Student: How does a nanobody grip a site where small and oily side chains lie among charged ones? The target is a cell wall-binding protein from Alphaproteobacteria.

Target sequence: MSLRDRYEAAVRGLTDRVAALRCAGLPPEAIARTVHAERRRLALLYKSLTPEPYRSRIAARTIRVYGNPQGPSIAFLRAQGKTWEAIIEGATRPGPPVGLDAEER

Starting nanobody, numbered sequentially along the chain: QVQLVESGGGVVQPGRSLRLSCAASGFLFNVLLMGWYRQAPGKQRELVASILSSDGILNYADSVKGRFTISRDNSKNTMYLQMNSLKPEDTAVYYCATLGLNPGGPRYRLHWGQGTQVTVSS

Predicted starting complex, target first:
Amino acid sequence: MSLRDRYEAAVRGLTDRVAALRCAGLPPEAIARTVHAERRRLALLYKSLTPEPYRSRIAARTIRVYGNPQGPSIAFLRAQGKTWEAIIEGATRPGPPVGLDAEER
Amino acid sequence: QVQLVESGGGVVQPGRSLRLSCAASGFLFNVLLMGWYRQAPGKQRELVASILSSDGILNYADSVKGRFTISRDNSKNTMYLQMNSLKPEDTAVYYCATLGLNPGGPRYRLHWGQGTQVTVSS
Repeated sequence: MSLRDRYEAAVRGLTDRVAALRCAGLPPEAIARTVHAERRRLALLYKSLTPEPYRSRIAARTIRVYGNPQGPSIAFLRAQGKTWEAIIEGATRPGPPVGLDAEER
Repeated sequence: QVQLVESGGGVVQPGRSLRLSCAASGFLFNVLLMGWYRQAPGKQRELVASILSSDGILNYADSVKGRFTISRDNSKNTMYLQMNSLKPEDTAVYYCATLGLNPGGPRYRLHWGQGTQVTVSS
């Protein structure tokens, strides 16, 4: 199983966690904060396994775009007008780490 | 099998305080949340306060914000609910709960204690 496949499997596991937390009665803000933090952790792990020079270039780009090496913060996403449900959807959507997606837009 | 035992309920006058305790024993894998729920007569069980295991973020129902505080003591495997400024509307059976995976089970489940009665009346 490739690194990308392992990353995406872990992201799909976040969908199961969201479903469980909704059934437990947590409001969307609490769910969004938790799954966003976990998605950032997974993205950092995936990026840390990327070979040089690409790892350093990705880190520099992430800092340039978001002002920190971990990618977009909750505060950043909220300032862009993202709803809590949009943040949940973004954190659980299959695909490359969040910081890398910013370059495609 | 996880076991949860609540204590600290009772009958108190409005404006007084109570502290509920939840002692946990047994095993539960990948705990996502620990919390307190309550069920008033004729109403559905509602989440009152919770601690997310991953980052320790606390959540409170709007009706209890500023009055109730959830905490835990990992050395005693015990969770607490400090309930201040109690109102008659807080009258309910209070349940301790955890959300996690059973040994041998593939899905997250809420696990419940037996409940402790809190009655707020003159």

Tutor: It has to cover the nonpolar surface while accommodating the charges. Initially, binder L32, L99, Y108 and L110 lie along a target helix bearing R17, A20, L21 and A24. Binder L33, L47, L52 and N59 meet the target loop from G25 to P27. All structures and outcomes here are computed, with no experiment behind them. Each mutant is compared with the parent, the best design so far.

Student: What does L52I+L101M do?

Tutor: It ranks about the same, so the parent stays. In CDR2, position 52 trades target L26 for T34. In CDR3, neither leucine nor methionine at 101 makes steady contact.

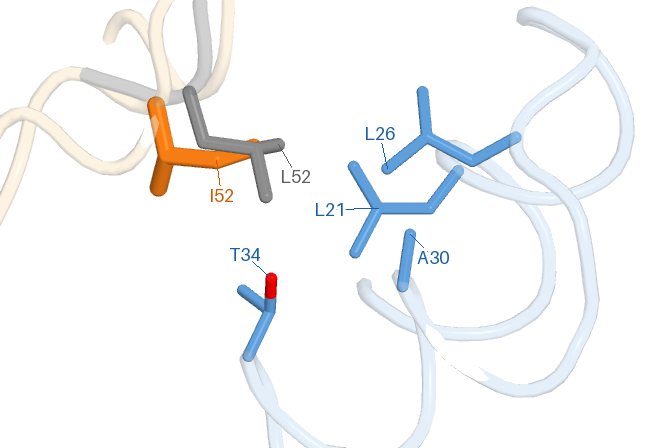
L52I near target L26 and T34, with the old side chain gray, the new one orange and target residues blue. Throughout, dashed lines are the polar contacts of just the one model drawn; the text goes by what most predictions agree on, which may be fewer bonds.

Student: And L32F, in CDR1?

Tutor: Predicted binding is weaker. Both side chains rest against target R17 and L21, so the contacts don't explain it; perhaps the rigid ring fits less comfortably.

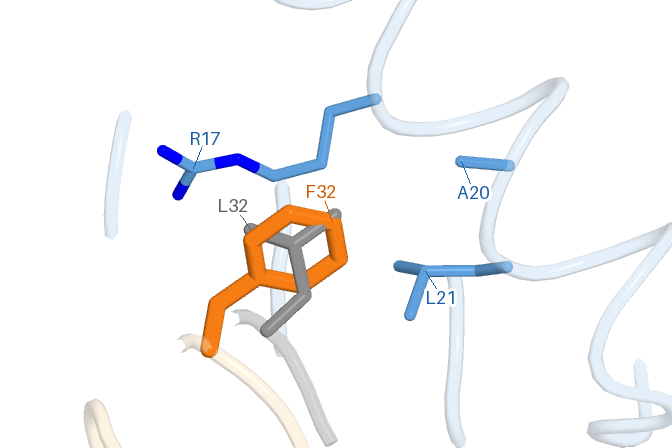
L32F beside target R17, A20 and L21.

Student: What about L32I+S54V?

Tutor: The predicted effect is neutral. Isoleucine keeps leucine's partners, target R17 and L21. Serine 54 only grazes target T34, and valine brushes R17, T34, E38 and R41 without settling against any.

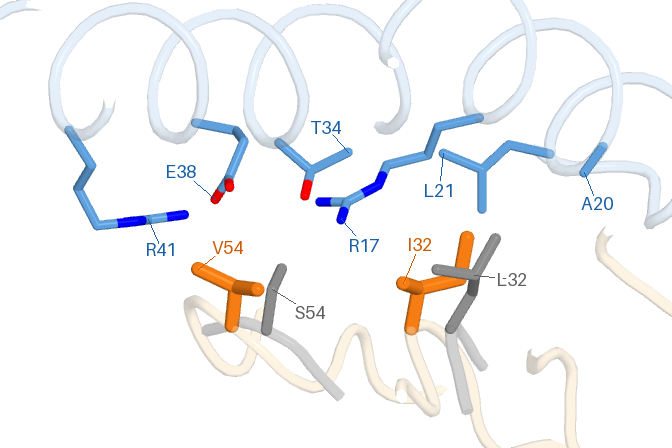
L32I+S54V among target R17, L21, T34, E38 and R41.

Student: And L52I alone?

Tutor: It ranks level with the parent. Leucine's packing against target L26 gives way to glancing contacts with L21, L26 and T34.

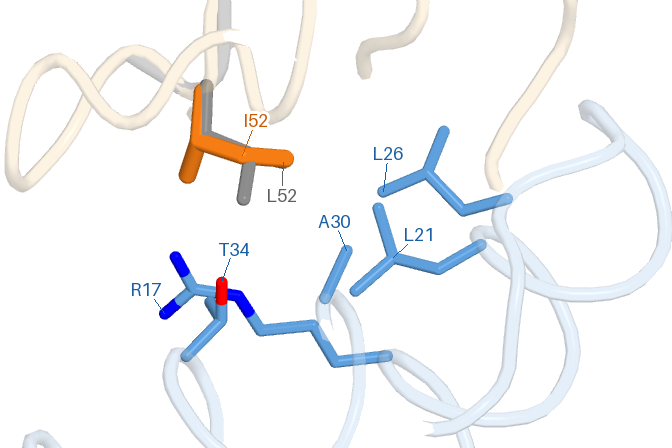
L52I near target L21, L26 and T34.

Student: How does L52I+S54R+I57L fare?

Tutor: It is predicted to stabilize the complex and becomes the parent. Where serine hardly reached the target, R54 forms a salt bridge with target E38 and lies against R41, despite their like charges. Binder I52 shifts from target L26 to T34, while position 57 goes from skimming target R33 to skimming A30, R33 and T34. Since L52I alone is neutral, the salt bridge is a plausible cause, but I57L may contribute.

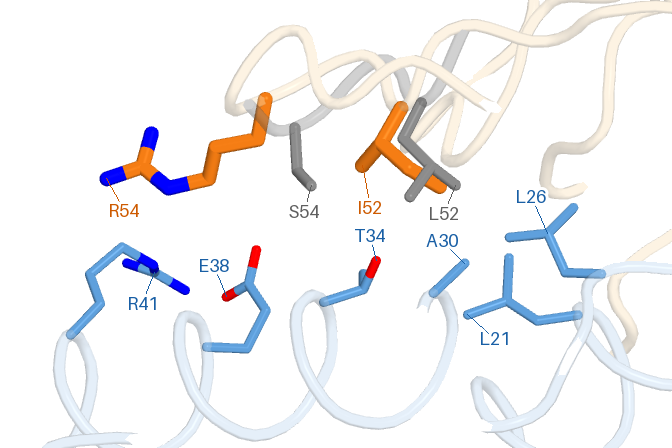
L52I+S54R with target L26, T34, E38 and R41.

Student: What happens with L33W+L57S?

Tutor: It ranks far worse. In the parent, L33 sits against target L26 and L57 makes only light contact. The mutant cannot be placed reliably, so its contacts are unknown. Tryptophan may be too bulky, but either edit could be responsible.

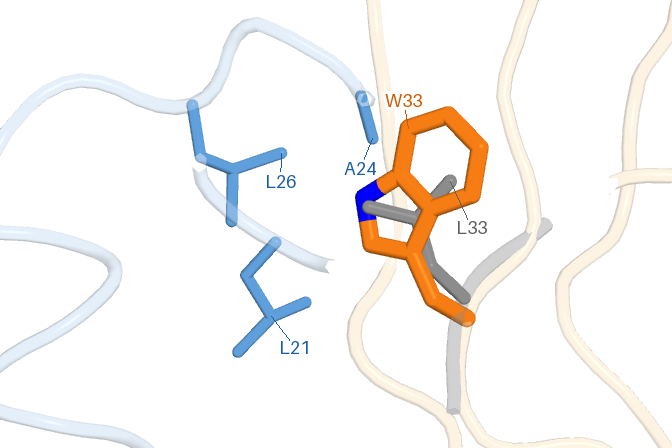
L33W laid onto the parent's pose, near target L21, A24 and L26.

Student: And D55F?

Tutor: Predicted binding is stronger, and the edit is carried forward. Aspartate scarcely reaches target A37, whereas phenylalanine packs against A37 and E38. The ring probably covers alanine's methyl group and glutamate's hydrocarbon stem, and removing a negative charge near that glutamate may also help.

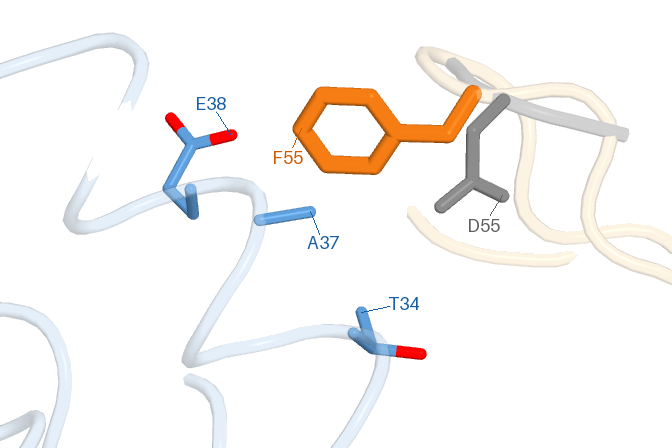
D55F beside target T34, A37 and E38.

Student: What does R54Q+L99I do?

Tutor: It is computed to be strongly unfavorable. Glutamine hydrogen-bonds to target R17 but gives up the E38 salt bridge and R41 packing. Position 99 moves from target A20 and L21 to A24. Either change could be costly, and new contacts from binder L32 to target L21 and binder Y108 to target D16 don't compensate.

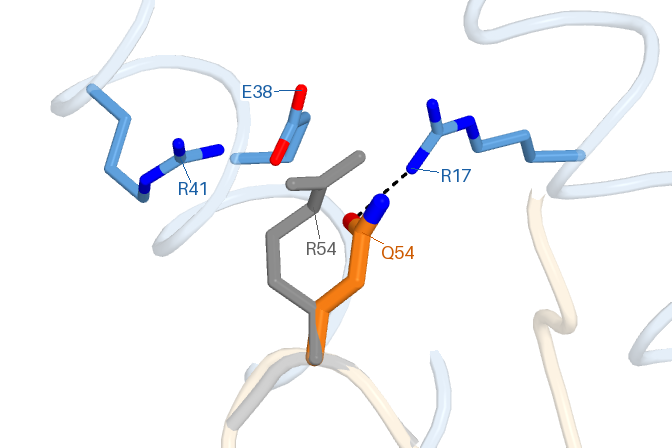
R54Q among target R17, E38 and R41.

Student: And L32V+R54L?

Tutor: Predicted binding is much weaker. Valine still meets target R17, and L54 still lies against target R41, but the bridge to E38 is gone. That suggests the bridge outweighs the nearby like charges, although shortening residue 32 could matter too.

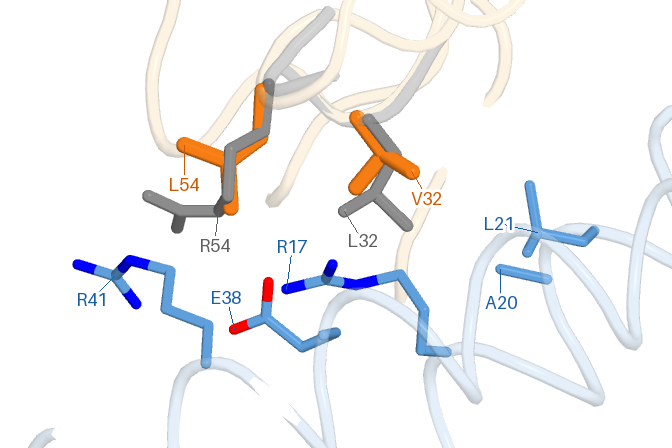
L32V+R54L with target R17, L21, E38 and R41.

Student: How about R54K+F55N+Y108E?

Tutor: The predicted effect is negative. Lysine keeps the bridge to target E38, and E108 replaces tyrosine's packing on target R17 with a salt bridge while retaining A20. However, N55 leaves target A37 and E38 and merely brushes T34. Elsewhere, binder L32 gains target L21 and binder N59 loses target A30. An extra charge pair apparently doesn't offset the other changes.

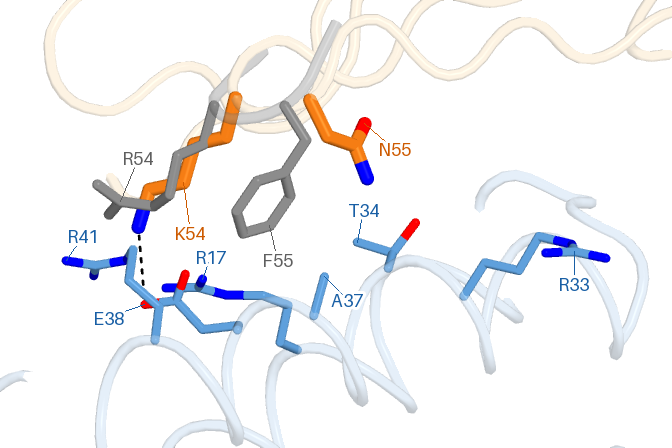
R54K+F55N near target T34, A37, E38 and R41.

Student: And S50Y+R54K+Y108W?

Tutor: It is predicted to destabilize the complex greatly. Y50 presses on target L26 and A30, where serine only grazed L26, and W108 adds target D16. Yet K54 has no steady contact, binder F55 loses target E38, and binder N59 loses target P27 and A30. Binder L32 and I52 gain packing, but the added bulk may displace the rest of CDR2.

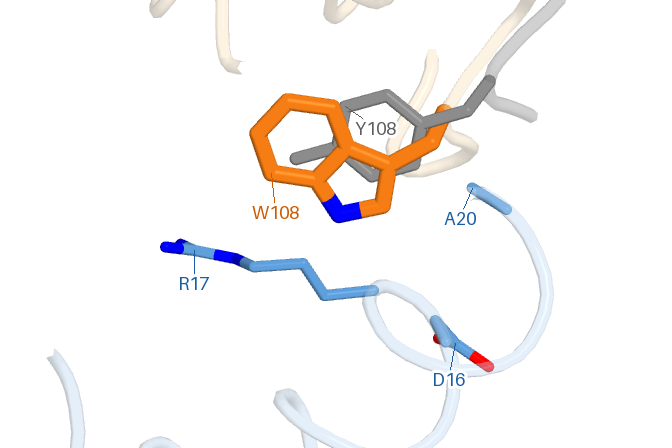
Y108W beside target D16, R17 and A20.

Student: What about N30D+Y108W?

Tutor: Predicted binding is essentially unchanged, and the parent stays. Tryptophan covers target R17 and A20 as tyrosine does. Position 30, previously out of contact, just reaches target R17, and binder L32 picks up target L21. Tryptophan thus seems tolerated, which points to the other edits in the previous mutant.

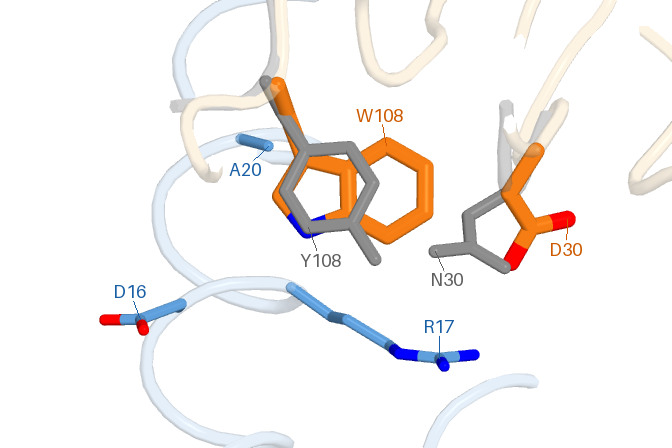
N30D+Y108W near target D16, R17 and A20.

Student: And S53V+Y108F?

Tutor: This pair is computed to be favorable and gives the new parent. F108 keeps target R17 and A20, so tyrosine's hydroxyl looks dispensable. Position 53 has no steady contact before or after, while binder L32 gains target L21. Valine might shape the loop, but neither edit can be credited alone.

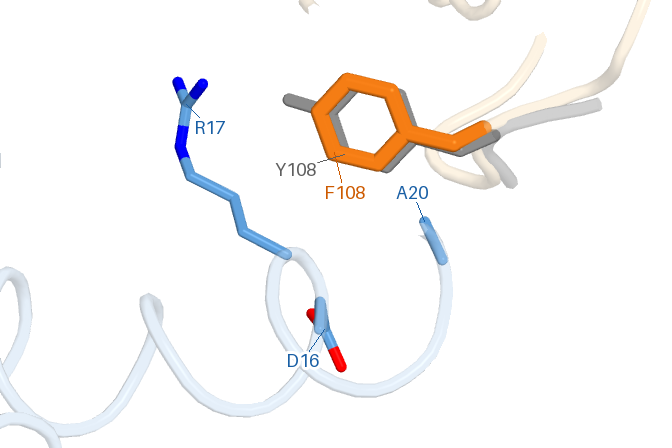
Y108F with target D16, R17 and A20.

Student: What does L33Y+N59M+F108I do?

Tutor: It ranks far worse, with no dependable pose. In the parent, L33 meets target L26, N59 meets target P27 and A30, and F108 meets target R17 and A20. An aromatic at 33 again accompanies an uncertain pose, though the other edits cloud the cause.

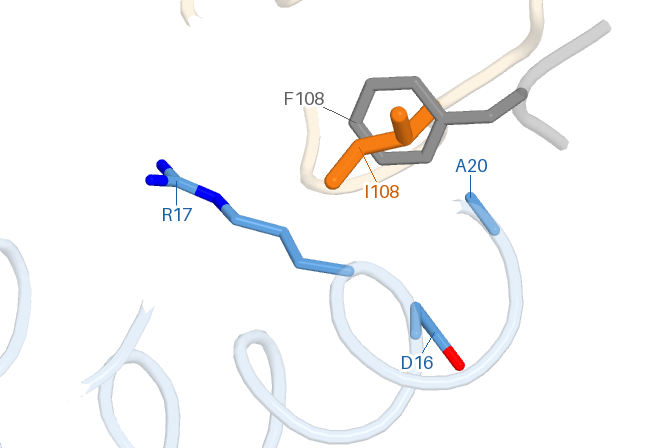
F108I near target D16, R17 and A20.

Student: And L33I?

Tutor: It is computed to be unfavorable. Isoleucine still contacts target L26, but neighboring binder L32 loses target L21. Branching closer to the backbone may disturb the local fit.

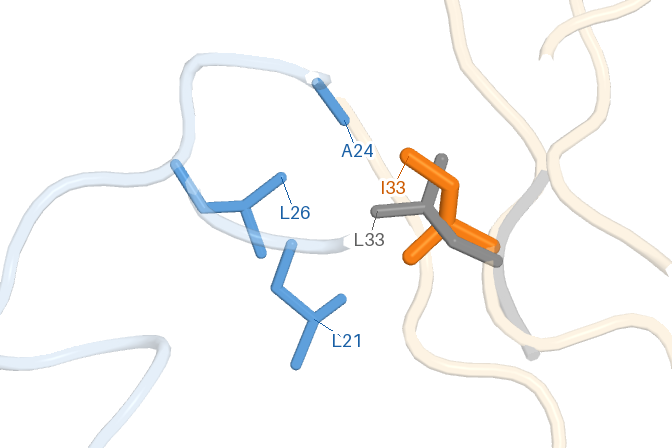
L33I beside target L21, A24 and L26.

Student: How does F55K fare?

Tutor: The predicted effect is strongly negative. The ring's packing against target A37 and E38 shrinks to a faint touch on A37, and lysine forms no salt bridge with E38. Binder N59 also loses target A30, and binder R54 is no longer close to target R17. This spot seems to reward nonpolar cover over charge.

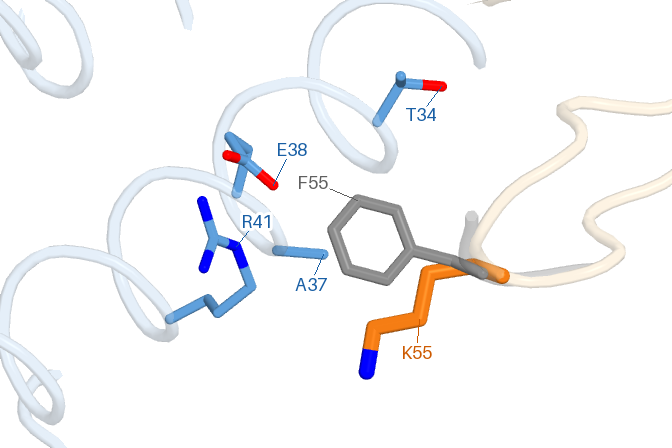
F55K among target T34, A37, E38 and R41.

Student: And F55M?

Tutor: It ranks worse. Methionine rests on target T34 and A37 but misses E38, and binder N59 loses target A30. Binder L47 and I52 gain contacts on the target loop, and binder R107 pairs with target D16, without making up the difference. A flat ring probably suits this patch better than a flexible chain.

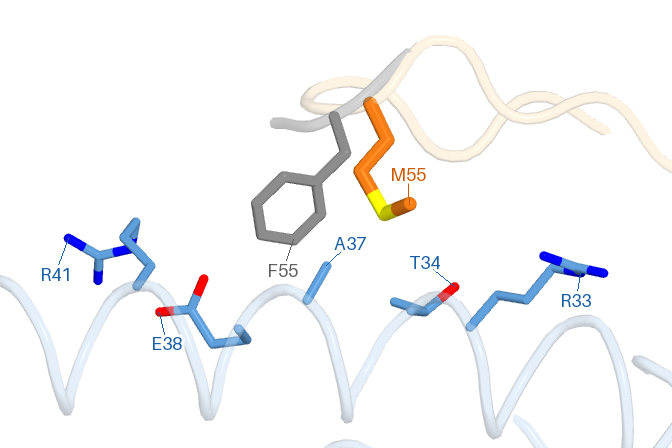
F55M near target T34, A37 and E38.

Student: Which design comes out best?

Tutor: The one carrying L52I+S53V+S54R+D55F+I57L+Y108F. It ranks far better than the start, and its interface is predicted with confidence.

Final sequence: QVQLVESGGGVVQPGRSLRLSCAASGFLFNVLLMGWYRQAPGKQRELVASIIVRFGLLNYADSVKGRFTISRDNSKNTMYLQMNSLKPEDTAVYYCATLGLNPGGPRFRLHWGQGTQVTVSS

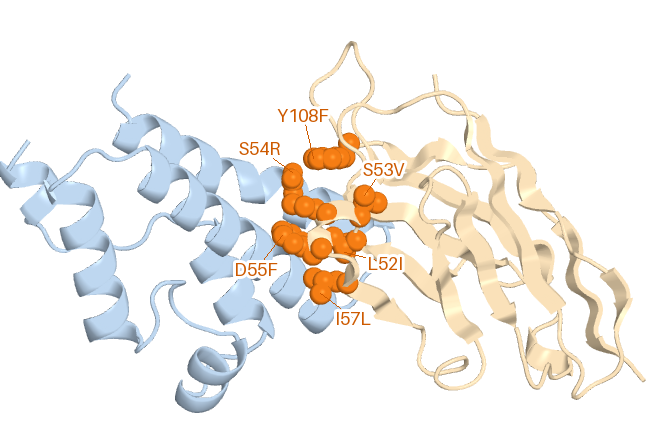
The whole final complex, with the target pale blue, the binder pale orange and side chains that differ from the start as orange spheres.

Student: So what does this target want from a binder?

Tutor: The predictions favor closely fitting nonpolar side chains over the target's A20, L21, A24 and L26, supplied by binder L32, L33, L47, L99 and L110. Binder Y37 hydrogen-bonds to the backbone of target A24, and binder N59 covers target P27 and A30. In CDR2, they favor arginine at 54, pairing with target E38, and phenylalanine at 55, covering target A37 and E38; the latter has the clearest support from single edits. An aromatic at 108 suits target R17 and A20.

They disfavor phenylalanine at 32, isoleucine at 33, and charged or flexible side chains at 55. Large rings at 33 and replacing arginine at 54 also look risky, though that evidence comes only from combined edits.